# Side-chain swaps in a minibinder against a Methanosarcinaceae CoA-binding protein

Target, a CoA-binding protein from Methanosarcinaceae: MNDAESFWEGNSYLIVTDRSKPAIKLTIDELKNRGLSVQALDIKDLGASQVQAALEALSLPVEKVVIGITAMEPADIIQYLLGRGCEDIWVHWRTDTEKVREMASGTAGNIMTGKCPMLYLGSGLSIHGMHRLIARSFGKY

Starting minibinder: SRREEILERLRRLIPLMKQGFERYLQENKDVSDEKIETTMEYIIDMFQDFMKEAGFMDDEEDREEGRRLRRELRRALRELIDEHR

Predicted complex (target, then binder):
């Protein structure tokens, strides 16, 4: 079982979202449907100091972190979470930045990029099959 | 040309994505309207991301055609929601 597959076998998840990626909402719903521990931090319309305050209010570390935001740079949030002892970070497909990719290549933490959670959570075989079909059509899988 | 090949692949995906969404609706009759809408938006967002990954969004002509394809996809998926409820 590879690292991406084992990520979704966790028991406790922190999801950081700005509601810009529907895949993240589906991820939250599926993890909750499985009865897992899910904390969702919605940073839509928060400035940097408000985001920091919200992060500081969390009970950390958390076993698994999923980041899916597009309106602000995720690298600082990731750095904070790593500093608080989180070790497994999933950055949703096409929401990583140059800074996130540099962190992923140079850190001891496990930062995964370039993959969508819905490929692994599979609660709609037709949707999972569709994503796979599209990826195959463009040489991605 | 490469642009034309990419565009042809994208156009062929729309009926396949429609077909997959139709199957999803048939298999998931108990899910909320909100989840159905979120799933539709996920499909459209995924289509957009594949256009970007293929480089089809690099100039304004491609971006405008991409917007047309997304609207076509959204209309097709919305029609399925209306027909199968």
């Amino acid at each position: 079982m590879n690292d991406a597959e084992s990520f979704w076998e966790g028991n406790s998840y922190l999801i950081v979202t700005d509601r810009s990626k529907p895949a993240i909402k589906l991820t939250i719903d599926e993890l909750k449907n499985r009865g897992l521990s899910v904390q969702a931090l919605d940073i839509k319309d928060l400035g940097a100091s408000q985001v920091q305050a919200a992060l500081e209010a969390l009970s950390l570390p958390v076993e698994k972190v999923v980041i899916g935001i597009t309106a602000m740079e995720p690298a600082d949030i990731i750095q904070y979470l790593l500093g608080r002892g989180c070790e497994d970070i999933w950055v949703h497909w096409r929401t990583d930045t140059e800074k996130v990719r540099e962190m992923a290549s140079g850190t001891a933490g496990n930062i995964m990029t370039g993959k969508c959670p819905m490929l692994y959570l599979g609660s709609g075989l037709s949707i999972h099959g569709m994503h796979r079909l599209i990826a195959r059509s463009f040489g991605k899988y | 040309s490469r642009r034309e090949e990419i565009l042809e692949r994208l156009r062929r995906l729309i009926p396949l994505m429609k077909q997959g969404f139709e199957r999803y609706l048939q298999e998931n009759k108990d899910v909320s309207d909100e989840k159905i809408e979120t799933t539709m938006e996920y499909i459209i967002d995924m289509f957009q991301d594949f256009m970007k990954e293929a480089g089809f969004m690099d100039d304004e002509e491609d971006r405008e055609e991409g917007r047309r394809l997304r609207r076509e996809l959204r209309r097709a998926l919305r029609e399925l929601i209306d027909e199968h409820r």

All structures and effects on binding described here were computed, not measured.

## 1. L16S and D45G

The complex formed with the binder bearing L16S and D45G was predicted to be far looser than the starting one, and the mutant was dropped. On the binder's first helix, serine still touched target L133, as leucine had. On its second helix, glycine gave up D45's salt bridge with target K21 and its packing against P22. Glycine also tends to destabilize helices, making D45G the likelier cause, although the swaps were not tested separately.

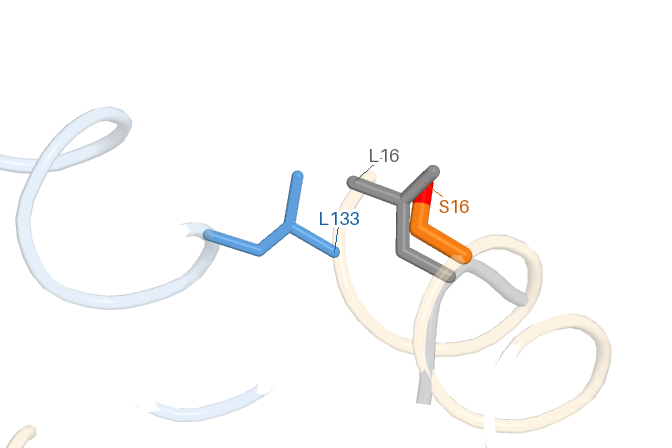
L16S beside target L133, with the old side chain in gray, the new one in orange and the target in blue. In every panel, a dashed line is a polar contact in that particular model; the text goes by what most predictions agree on, which may be fewer bonds.

## 2. D49L and E53K

Under D49L and E53K, predicted affinity fell sharply, so the starting design stayed. Both acidic residues, on the second helix, had formed salt bridges: D49 with target K21 and R94, and E53 with target R94 and K140. Leucine kept only a contact with target W93, while lysine lay against Y141. New salt bridges elsewhere apparently could not compensate for removing negative charge and adding positive charge opposite this basic patch.

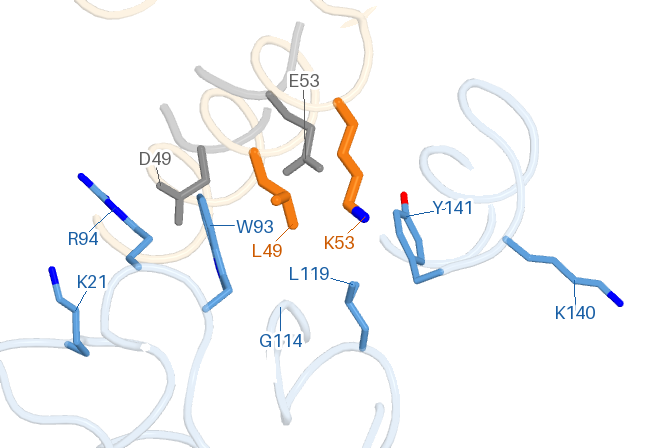
D49L and E53K near target K21, W93, R94, K140 and Y141.

## 3. Y42F and M46F

Tighter binding was computed for Y42F with M46F, and both second-helix swaps were carried forward. Without the hydroxyl, F42 traded a hydrogen bond to target H131 for packing against it, and lost I127 while keeping A23, L26, C116 and M118. F46 retained methionine's contacts with target H131 and I134 and added W93. Nonpolar rings plausibly suited this largely hydrophobic surface, but neither swap could be credited alone.

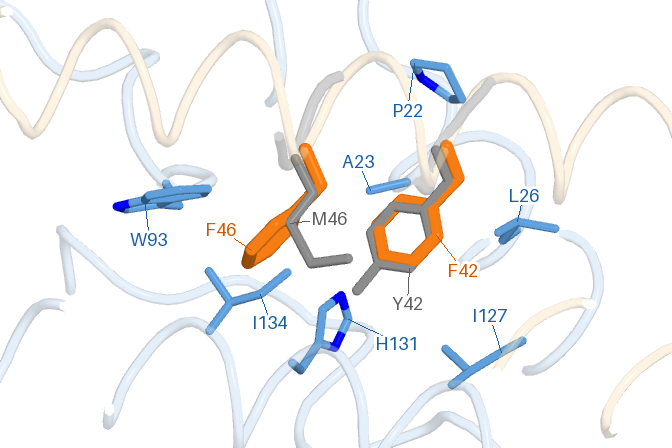
Y42F and M46F among target A23, L26, W93, I127, H131 and I134.

## 4. F21S and F46A

Against the best design so far, the mutant with F21S and F46A ranked lower for predicted binding and was discarded. Binder position 21, on the first helix, only grazed target M130 with either residue. The larger change was at 46, where the ring had rested against target W93, H131 and I134, and alanine scarcely reached W93. This suggested that the site needed a bulky side chain.

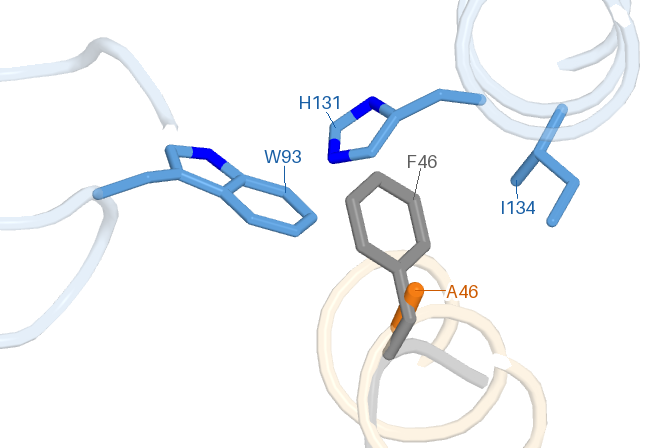
F46A facing target W93, H131 and I134.

## 5. E41Q and F42P

There was reason to expect much weaker binding with E41Q and F42P, and neither was kept. Binder E41 had touched target P22, while F42 had nestled among A23, L26, C116, M118 and H131. The mutant could not be placed reliably, so its contacts were unknown. Proline removed the aromatic ring and lacks the backbone hydrogen that a helix relies on, so it may have disrupted both packing and shape.

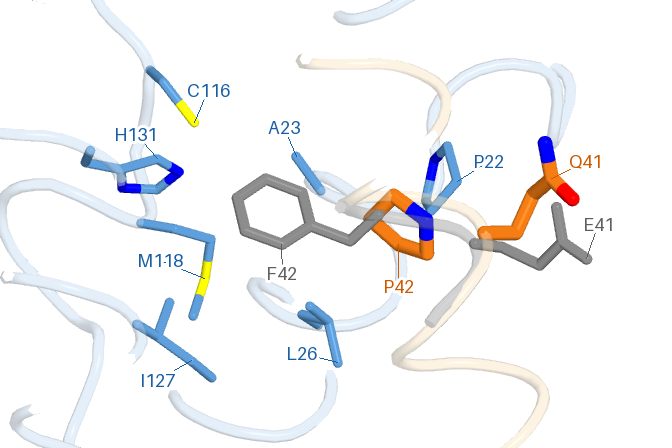
F42P and E41Q laid onto the earlier design's pose, near target P22, A23, L26, C116 and M118.

## 6. L16V and F21N

L16V and F21N were predicted to make the binder hold the target less well, and were set aside. These first-helix positions had made only glancing contacts, L16 with target M130 and L133, and F21 with M130. Neither replacement kept a steady contact, and binder M17 also lost target I134. Valine and asparagine are relatively poor helix formers, so the cost may have come through the binder's own structure.

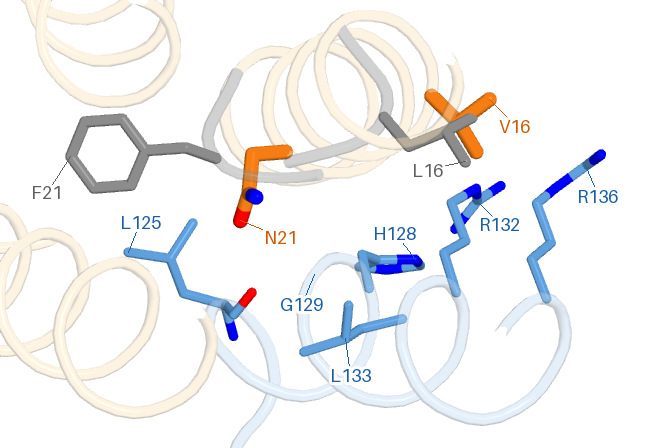
L16V and F21N near target L125, H128, R132 and L133.

## 7. L16I and F42M

With L16I and F42M, the modelled complex was likely looser, so the best design so far stood. Isoleucine settled more firmly against target L133. Methionine at 42 kept target A23, L26 and M118 but lost C116 and H131. A flexible chain probably filled this site less well than a broad ring, though L16I may have contributed.

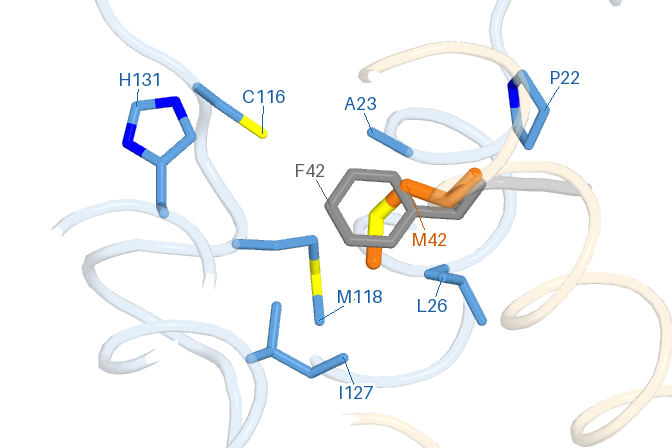
F42M among target A23, L26, C116, M118 and H131.

## 8. G20Q and E37Q

Predicted affinity held about steady under G20Q and E37Q, which were not adopted. On the first helix, G20's backbone hydrogen bond to target S126 gave way to glutamine packing against M130, and binder R23 and Y24 also lost contacts with S126. The gain and losses may have cancelled. Position 37, on the second helix, had no lasting target contact in either form.

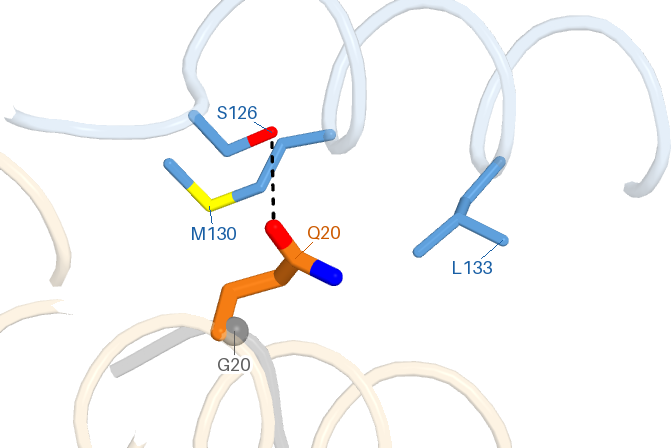
G20Q near target S126, M130 and L133.

## 9. L16N and E53L

Weaker binding was computed for L16N with E53L, and the mutant was dropped. Asparagine rested against target L133, but its binder neighbor M17 lost target M130. Leucine at 53 could not form glutamate's salt bridge with target R94 and only brushed that residue and W93. Leaving the arginine without this polar partner was one plausible cost.

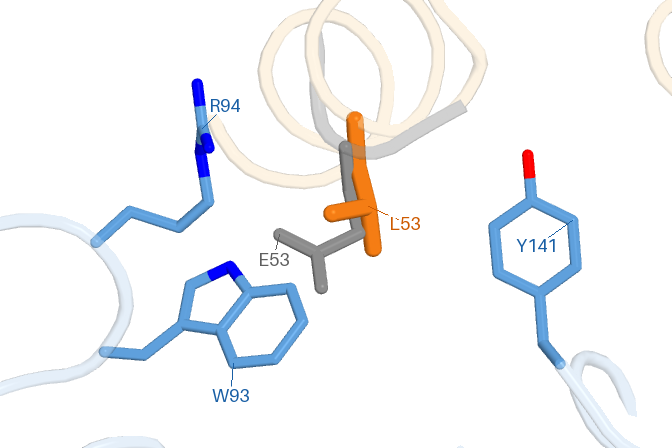
E53L near target W93, R94 and Y141.

## 10. L16E and F50M

The mutant with L16E and F50M ranked above the best design so far for predicted binding, and both swaps joined Y42F and M46F. Glutamate only skimmed target L133. On the second helix, methionine kept target I134 but gave up the ring's contacts with W93 and F138. These contact losses did not explain the improvement, and neither swap was isolated.

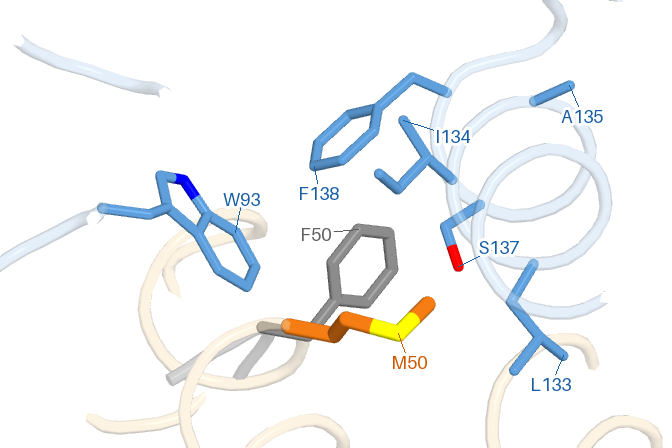
F50M near target W93, I134 and F138.

## 11. L13M and F42L

L13M and F42L were expected to weaken binding and were left behind. On the first helix, methionine reached target I134 and F138, where leucine had only grazed S137. At 42, however, leucine kept target A23 and L26 but lost C116 and M118. Incomplete filling of the ring's site seemed to outweigh the added packing.

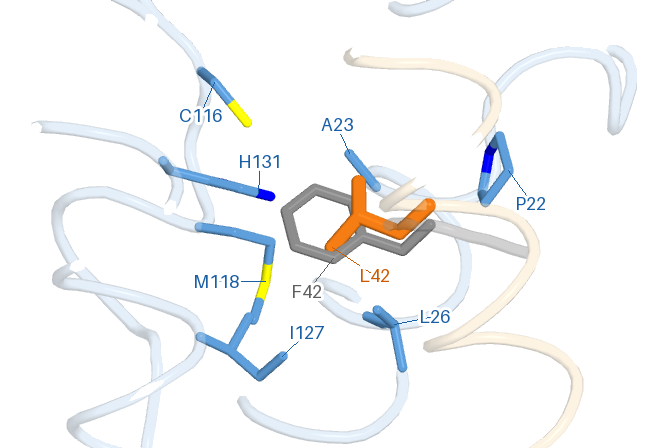
F42L among target A23, L26, C116 and M118.

## 12. Y24F and E41A

Y24F and E41A made little difference to predicted binding and were not retained. On the first helix, Y24 had leaned on target L125, whereas phenylalanine only brushed G124. Alanine at 41 still met target P22, suggesting that this contact needed neither glutamate's length nor its charge.

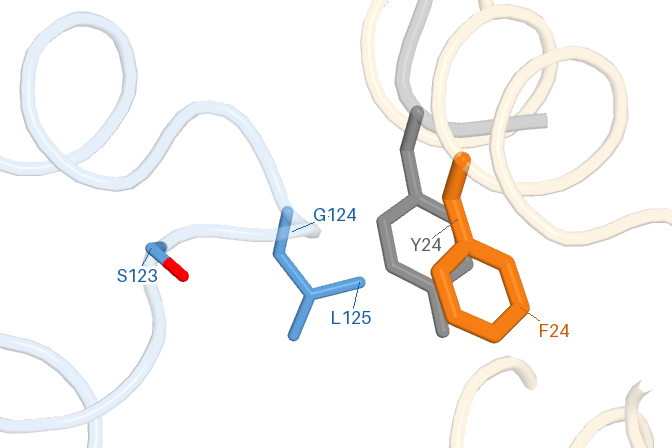
Y24F beside target S123, G124 and L125.

## 13. E41W and E53Q

The complex bearing E41W and E53Q was modelled as about equally tight, leaving the best design so far in place. Tryptophan, despite its size, simply kept the contact with target P22. Glutamine replaced the salt bridge to target R94 with a hydrogen bond and packed against R94 and Y141. Set beside the leucine and lysine mutants, this suggested that a neutral hydrogen-bonding partner could serve at binder position 53.

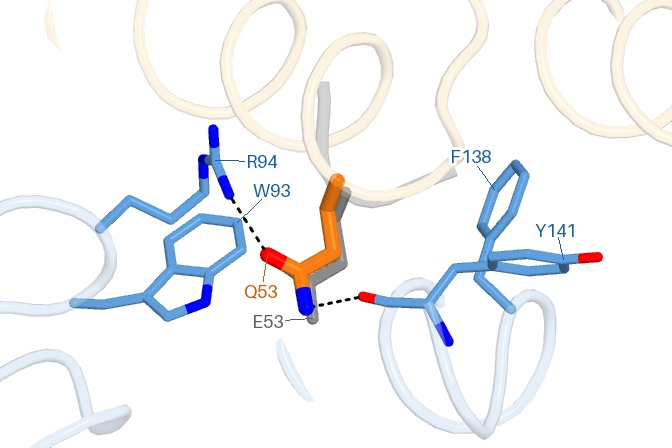
E53Q near target W93, R94 and Y141.

## 14. E34Q and K52D

Under E34Q and K52D, both on the second helix, predicted affinity stayed about level, and neither was carried forward. Glutamine lost E34's salt bridge with target K25, keeping only a faint contact. Position 52 hardly reached target R94 with either charge. The bridge to K25 therefore appeared dispensable, unless K52D masked its loss.

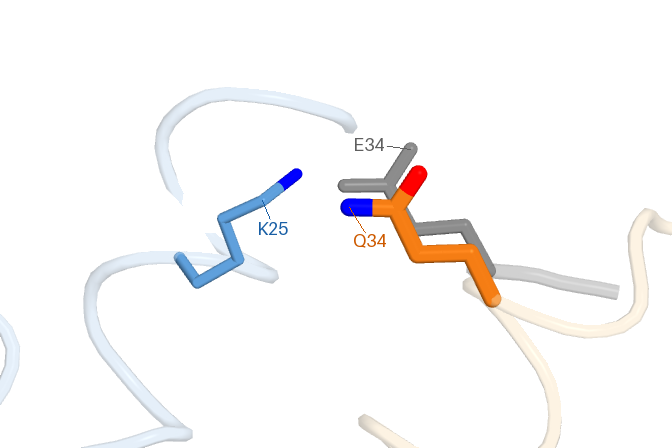
E34Q beside target K25.

## 15. R9L and E16Q

Essentially unaltered binding was computed for R9L with E16Q, so the best design so far remained. On the first helix, R9's hydrogen bond to the backbone of target S137 was exchanged for leucine packing against L133. Glutamine at 16 lost glutamate's light touch on target L133. Neither charge seemed essential.

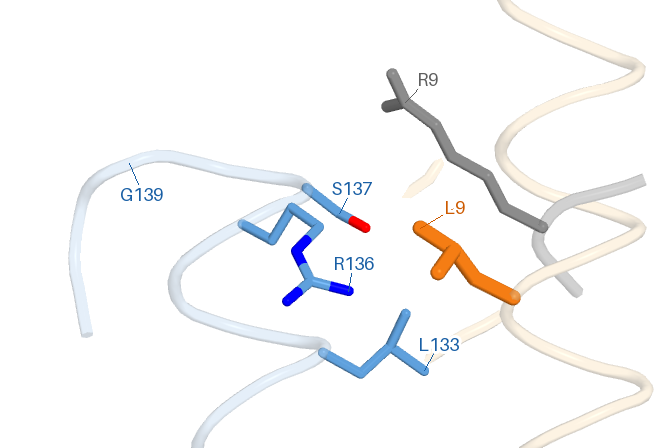
R9L near target L133, R136 and S137.

## 16. T39Y and F42M

Compared with the best design so far, the mutant with T39Y and F42M ranked lower for predicted binding and was discarded. On the second helix, tyrosine firmed up threonine's marginal contact with target L26 and added a hydrogen bond to the backbone of L125. Methionine at 42 again lost target C116. A second decline with a different partner swap strengthened the case against F42M.

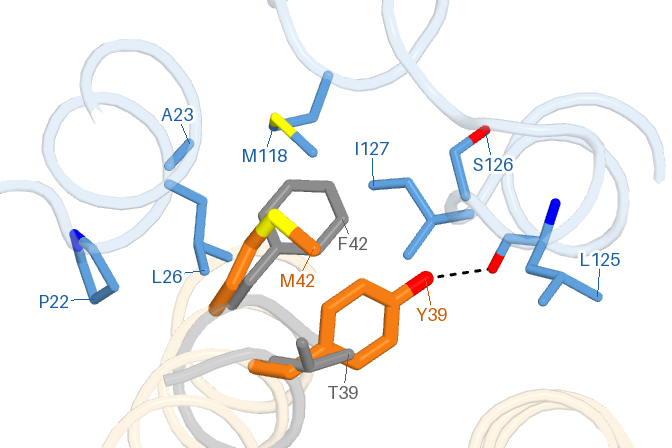
F42M and T39Y near target A23, L26, M118 and L125.

## 17. T38D and F42I

Far weaker binding was expected from T38D and F42I, and both were dropped. Binder T38, on the second helix, had lain against target K25 and L26, and F42 against A23, L26, C116 and M118. No dependable arrangement emerged for the mutant. A charge beside target L26 may have been unfavorable, as may a smaller, branched side chain in place of the ring.

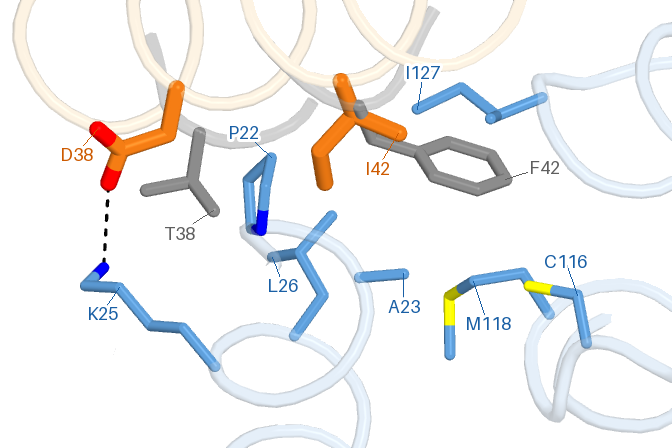
F42I and T38D near target A23, K25, L26, C116 and M118.

## 18. F42I and D45E

F42I and D45E were predicted to make binding much worse, and neither was kept. The mutant's placement was too uncertain to show what became of F42's packing or D45's salt bridge with target K21. Glutamate preserved the charge, and both isoleucine mutants fared very poorly, which pointed toward F42I. The longer side chain at 45 could also have mattered.

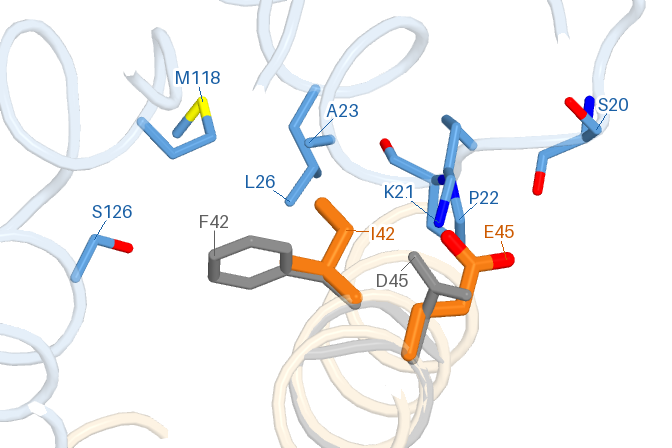
F42I and D45E laid onto the earlier design's pose, near target K21, P22, A23, L26 and M118.

## The final design and what the predictions favor

The best design overall was mutant 10, which carried L16E, Y42F, M46F and F50M and was predicted to bind better than the start, with a confidently modelled interface.

Final sequence: SRREEILERLRRLIPEMKQGFERYLQENKDVSDEKIETTMEFIIDFFQDMMKEAGFMDDEEDREEGRRLRRELRRALRELIDEHR

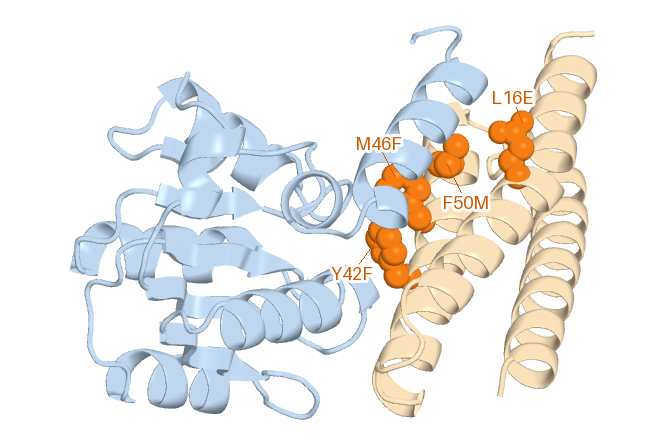
The whole final complex, with the target pale blue, the binder pale orange and side chains that differ from the start as orange spheres.

The predictions favor an interface carried mainly by the binder's second helix, although paired swaps make each single-position preference an inference. At its center, they favor phenylalanine at 42, against target A23, L26, C116 and M118, and a large hydrophobic residue such as phenylalanine at 46, against target W93, C116 and I134. Methionine at 50 fits alongside them on target I134. Opposite target K21 and R94, they favor aspartates at binder positions 45 and 49, with glutamate or glutamine at 53.

Binder position 41 appears to accept small and large side chains alike, and the swaps at 9, 20, 24, 34, 37 and 52 made little predicted difference. The changes to avoid are non-aromatic residues at 42, especially proline or isoleucine, a small residue at 46, loss of the acids at 45 and 49, and leucine or lysine at 53. In these predictions, extra contacts elsewhere never made up for losing the ring at 42.